# Fitting a minibinder to a Moraxellaceae Vgr protein

The binder covered a largely hydrophobic surface made of the target's N-terminal helix and nearby strands and loops. The target was a Gp5/Type VI secretion system Vgr protein OB-fold domain-containing protein from Moraxellaceae, possibly just one domain of it.

Target: MNISEIIRRLENIVRFGSIDTVDLEKALCTVNLGDIKTAQLNWLNIRAGTDSSWDPPTSGERCIVFSPSGELAQGVVLFGIYSEDNPAPAQSENIKLRKFSDGTVIQYDTSSHVLKATLTDGGKVEINASGGITLNGNTTINGSLSTTQDITSKADVKAGNISLSNHKHIGVKGGGDTSGGPLL

Starting binder, 70 residues with two helices at the interface: SRELIELARRLIYRQTDQVEEVVKAAKKNGLPTETLEGIAKAIIDFLKEVAEELLELEEEEEEEEEEEDS

Structure prediction before any mutation:
Amino acid sequence: MNISEIIRRLENIVRFGSIDTVDLEKALCTVNLGDIKTAQLNWLNIRAGTDSSWDPPTSGERCIVFSPSGELAQGVVLFGIYSEDNPAPAQSENIKLRKFSDGTVIQYDTSSHVLKATLTDGGKVEINASGGITLNGNTTINGSLSTTQDITSKADVKAGNISLSNHKHIGVKGGGDTSGGPLL
Amino acid sequence: SRELIELARRLIYRQTDQVEEVVKAAKKNGLPTETLEGIAKAIIDFLKEVAEELLELEEEEEEEEEEEDS
Repeated sequence: MNISEIIRRLENIVRFGSIDTVDLEKALCTVNLGDIKTAQLNWLNIRAGTDSSWDPPTSGERCIVFSPSGELAQGVVLFGIYSEDNPAPAQSENIKLRKFSDGTVIQYDTSSHVLKATLTDGGKVEINASGGITLNGNTTINGSLSTTQDITSKADVKAGNISLSNHKHIGVKGGGDTSGGPLL
Repeated sequence: SRELIELARRLIYRQTDQVEEVVKAAKKNGLPTETLEGIAKAIIDFLKEVAEELLELEEEEEEEEEEEDS
């Protein structure tokens, strides 16, 4: 191997660049290194075994290409470097978050102990748990609640000041019998 | 030439340092590093191989310079 080839390979081992194109079907991307663009390369994932992740890079995202033999065509891409075009989404050591391109943010604040999910306008949350859902703590619903099954409480249910367990009906007299069901 | 050999030597040091710093930063941030450490080892092994080749090229340049001067 001549010295010019050695220098070429050495210069390619670790290269900084920006994501150029992303082929979602093949899960490959190209990288703009400034002077050249790479062939399609694999990107590193948090998991790529039986546990697997899908979080592809986007065009313009700053990245590193690792080429162990100095051949760029055999490189692997590590993305997720902040830049002026894609700055850090937070500035506090206490904030852990994921920010999505539609403006959705899922975060936890270790200083206030608040888990928050703020979806884009019109966003939805769906939870499918055939084993059930348990909520331990007071719950506030700003909106309607609909259920296909029974609601059971070990305590009271109130509509404004009307108690389900202790309400009365006006215009009736006490007797020995039970009344009919509630009027609709 | 000798200038190119010196450039290649500086690149070996730079790439060694960069690879070690990337692995160190990944560990500090709690990332799973097994794959990255494998890539880093492959790079370091290649750099050692190139360093040996540079010594051979440097010896050849010295022999050629001595023959021209004599």

Structures and outcomes here were all computed, and none was measured in an assay. Each design changed the current lead, initially the starting binder, and was compared with it.

## The target's helix and neighbouring strands

The F46->Y variant was predicted to bind less strongly than the current lead. On the binder's second helix, F46 had rested against target R9, I13 and S69. Tyrosine could not be placed reliably, perhaps because its hydroxyl did not fit that niche.

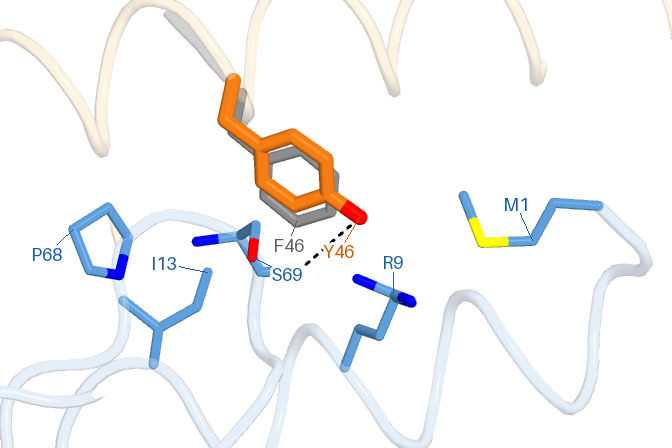
F46->Y near target R9, I13 and S69, with the old side chain gray, the new one orange and target residues blue. These views use one predicted model apiece and draw its polar contacts as dashes; the text goes by what most predictions agree on, which may be fewer bonds.

Changing Q15->E, I39->T and L47->F made the predicted hold far looser. Binder Q15 had hydrogen-bonded to the backbone of target L10, while I39 and L47 had met target F66 and I13, respectively. The binding pose became uncertain, and no single change could be blamed.

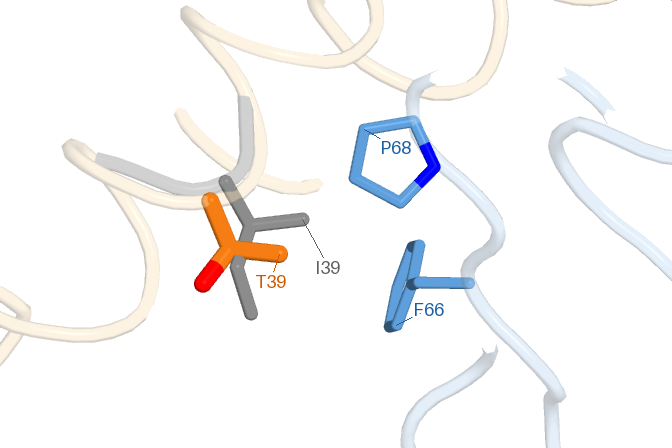
I39->T near target F66 and P68, with the variant laid onto the earlier design's pose.

For Q15->I with V22->A, both in the first helix, binding was expected to stay about level. Isoleucine traded the hydrogen bond for nonpolar contact with target L10 and I13. Alanine lost valine's contact with target F66, and binder L47 left target I13. Gains and losses may have cancelled.

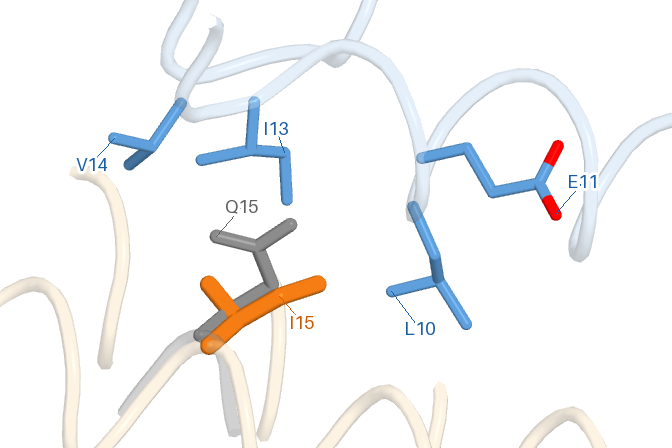
Q15->I near target L10, E11, I13 and V14.

Carrying Q15->R and L57->H, the binder was predicted to attach more firmly, and this became the current lead. Arginine kept the bond to target L10, and its long side chain also lay against target I13. Histidine, on the second helix, exchanged contact with target I3 for contact with N2 and a hydrogen bond to the M1 backbone. Either change could have supplied the gain.

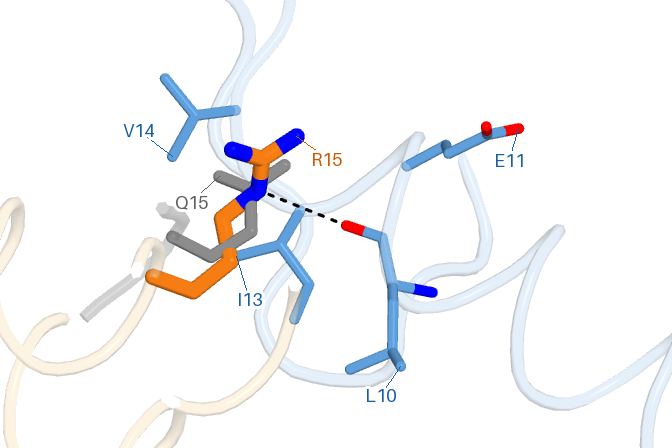
Q15->R near target L10, E11, I13 and V14.

## Along the target's helix

The variant with L11->I, F46->Y and L54->F was predicted to bind far less strongly. Binder L11 had touched target L10, F46 had lain against target R9, I13, P68 and S69, and L54 had only grazed target I3. No dependable pose emerged. Tyrosine, already unfavorable alone, plausibly contributed.

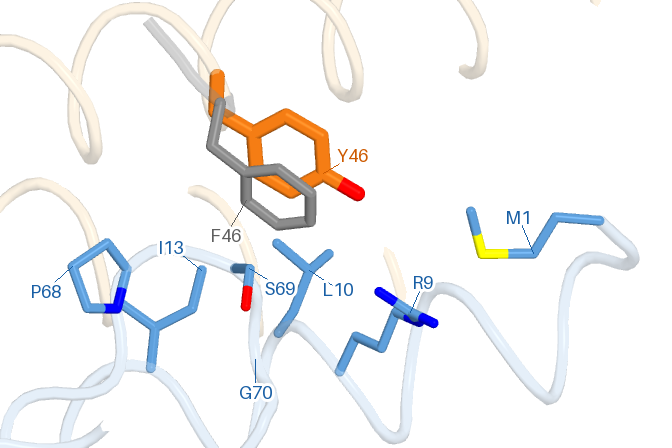
F46->Y near target R9, I13, P68 and S69.

With L4->F, F46->L and V50->Y, the modelled grip was much looser. Binder L4 had covered target I3 and I7, and V50 had covered target I6 and L10. Larger rings there might have crowded the helix, while leucine might have underfilled the space F46 left, but the pose was too uncertain to tell.

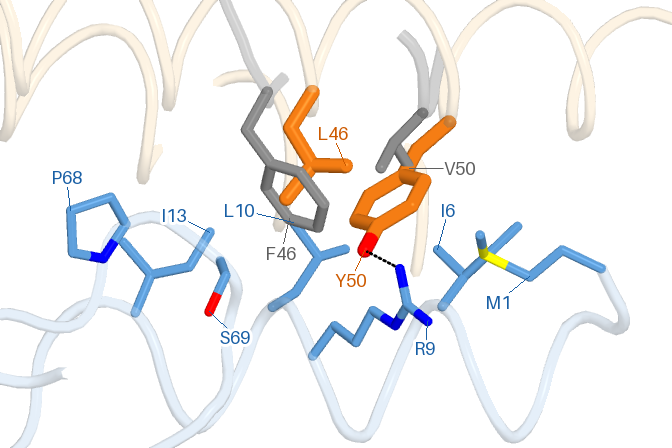
V50->Y and F46->L near target I6, R9, L10 and I13.

For E53->A, binding was expected to fall. On the second helix, glutamate had hydrogen-bonded to the backbone of target M1 and leaned on M1 and I6. Alanine merely brushed I6, a loss that apparently outweighed a new contact between binder L11 and target I7.

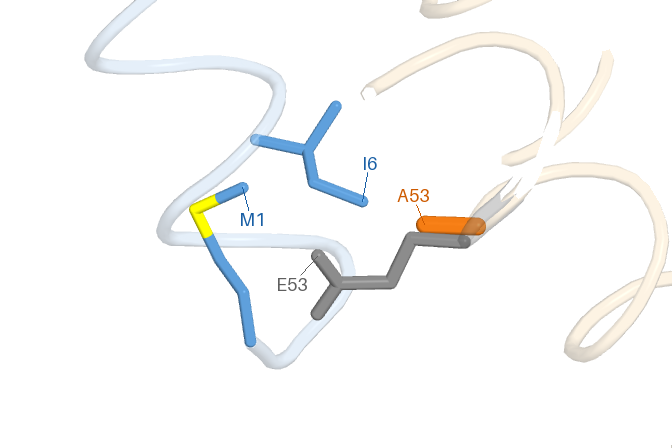
E53->A near target M1 and I6.

Carrying L7->M and L47->K, the binder was predicted to attach far less firmly. The leucines had met target I7 and I13, respectively, and the variant found no convincing placement. Putting a charge against hydrophobic I13 was a plausible cause, though it was not tested alone.

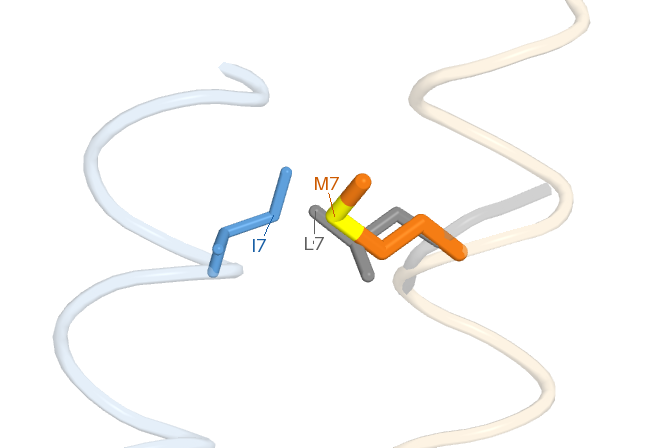
L7->M near target I7.

The variant pairing L7->M with L54->M was predicted to bind less strongly. Binder M7 retained contact with target I7, M54 reached target I6, and L11 gained target I7. However, binder V50, E53 and H57 lost side-chain packing with target I6, M1 and N2, respectively, suggesting a poorer seat for the second helix.

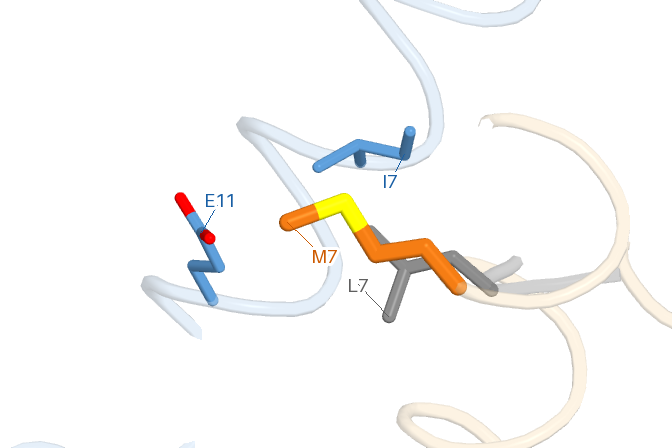
L7->M near target I7 and E11.

Changing L7->Y in the first helix tightened the predicted hold, and this design became the current lead. Tyrosine preserved the contact with target I7 and added a hydrogen bond to target E11. A ring tipped with a hydroxyl seemed to suit this boundary between nonpolar and charged surface.

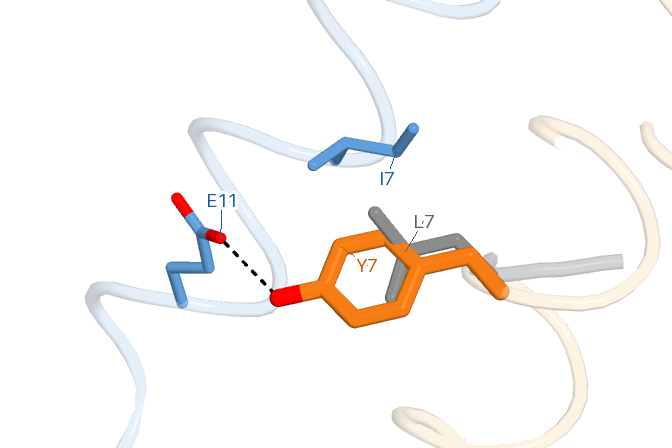
L7->Y near target I7 and E11.

## Around target F66 and P68, and the chain's tip

For A42->E, binding was expected to remain about the same, so the current lead stayed. On the second helix, glutamate touched target P68 just as alanine had, with no evident partner for its charge.

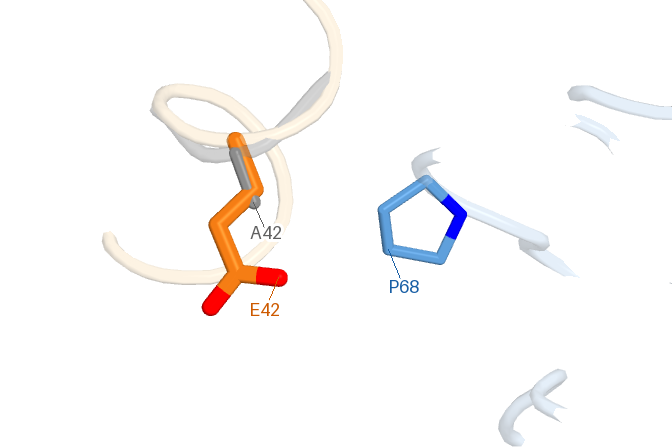
A42->E near target P68.

Carrying Q18->M, A42->E and I43->A, the binder was predicted to attach more firmly, and all three were kept. On the first helix, methionine settled against target V14, which glutamine had hardly reached. Binder E42 still touched target P68, while A43 met target F66 and P68 instead of I13 and P68.

Binder V19 also gained target F66, and L11 gained target I7 and E11, although R15 left target V14 and F46 left target P68. Since A42->E alone had made little difference, the benefit probably involved the other changes.

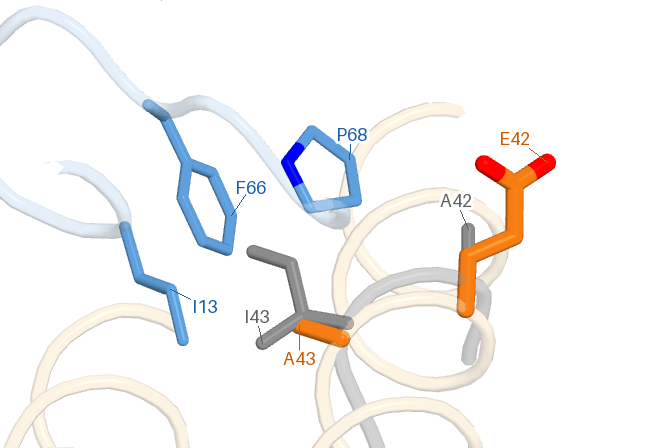
I43->A and A42->E near target I13, F66 and P68.

The variant with I5->M, I39->K and E53->K was predicted to bind far less strongly. Binder M5 still touched target I3, and K39 added target V76 to F66 and P68, but brought charge to a nonpolar patch. K53 lost the hydrogen bond to target M1, binder H57 came away from target M1 and N2, and E42 left target P68. Either lysine could have been costly.

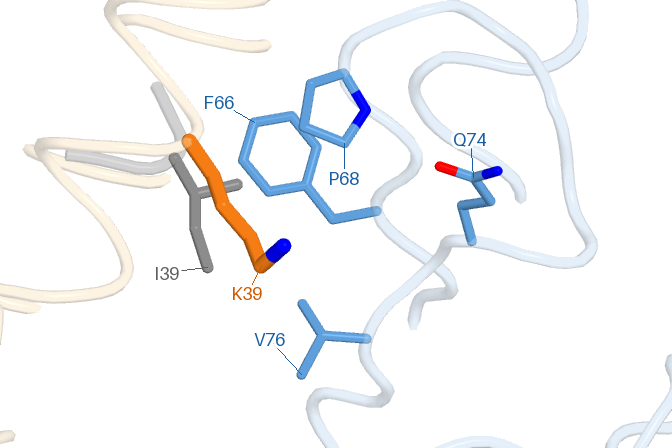
I39->K near target F66, P68, Q74 and V76.

Changing A40->I and E53->Q loosened the predicted hold. On the second helix, isoleucine pressed against target F66, which alanine had only skimmed, but binder L36 lost that contact. Glutamine kept the bond to target M1 without glutamate's packing against M1 and I6, while binder F46 gained target M1. The hydrogen bond alone seemed insufficient, though the changes were not separated.

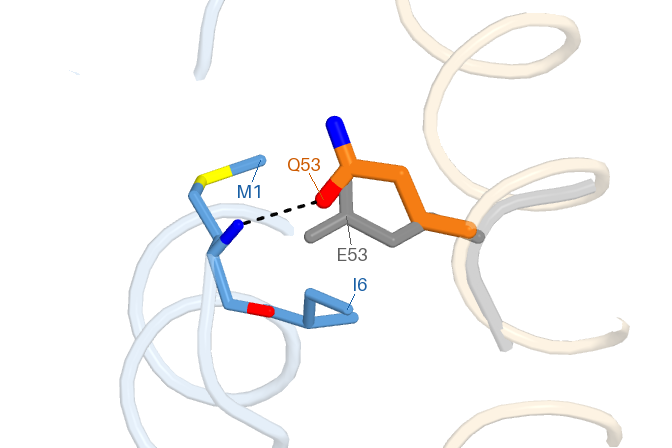
E53->Q near target M1 and I6.

For V22->I with I39->M, binding was expected to rise, and both were kept. Binder V22 had scarcely reached target L78, whereas isoleucine rested on target V14. Methionine extended across target F66, P68 and V76, as lysine had, but without a charge. Binder R15, M18 and L36 also gained target E11, F16 and L44, respectively. Fuller hydrophobic coverage may explain the pair's advantage.

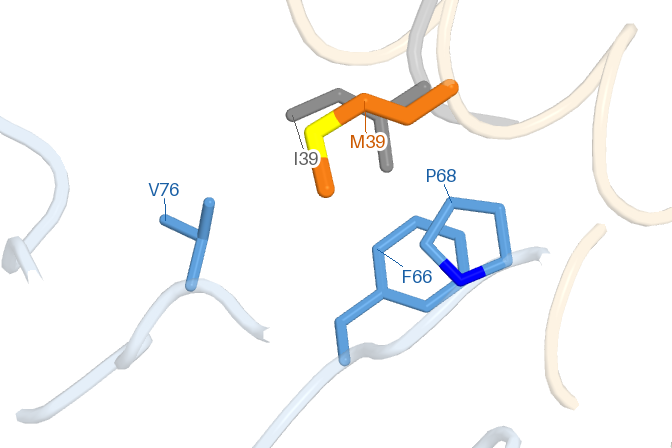
I39->M near target F66, P68 and V76.

## What the target wants from a binder

That last design was the best overall, with a confidently modelled interface and far stronger predicted binding than the start.

Final binder: SRELIEYARRLIYRRTDMVEEIVKAAKKNGLPTETLEGMAKEAIDFLKEVAEELLEHEEEEEEEEEEEDS

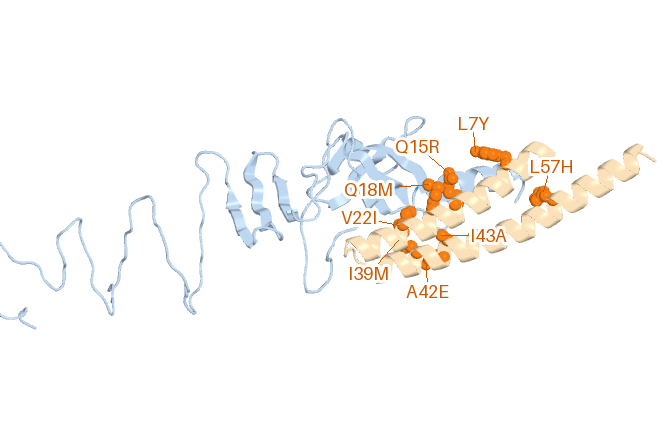
The final complex, with the target pale blue, the binder pale orange and side chains that differ from the start as orange spheres.

The predictions favored nonpolar binder residues L4, L11, I12, F46, L47 and V50 along the target's helix. Binder M18, V19, I22, L36, M39 and a small A43 covered the adjoining patch around target V14, F66 and P68. Hydrogen bonds worked alongside packing: binder Y7 to target E11, R15 to the target backbone at L10 and E11, and E53 and H57 to that of M1. Of the retained changes, only L7->Y showed a benefit by itself, while position 42 tolerated alanine or glutamate.

The predictions argued against replacing binder F46 or E53. Less certainly, because these changes came in groups, they disfavored lysine at binder positions 39 and 47 and bulky rings at 4, 50 and 54.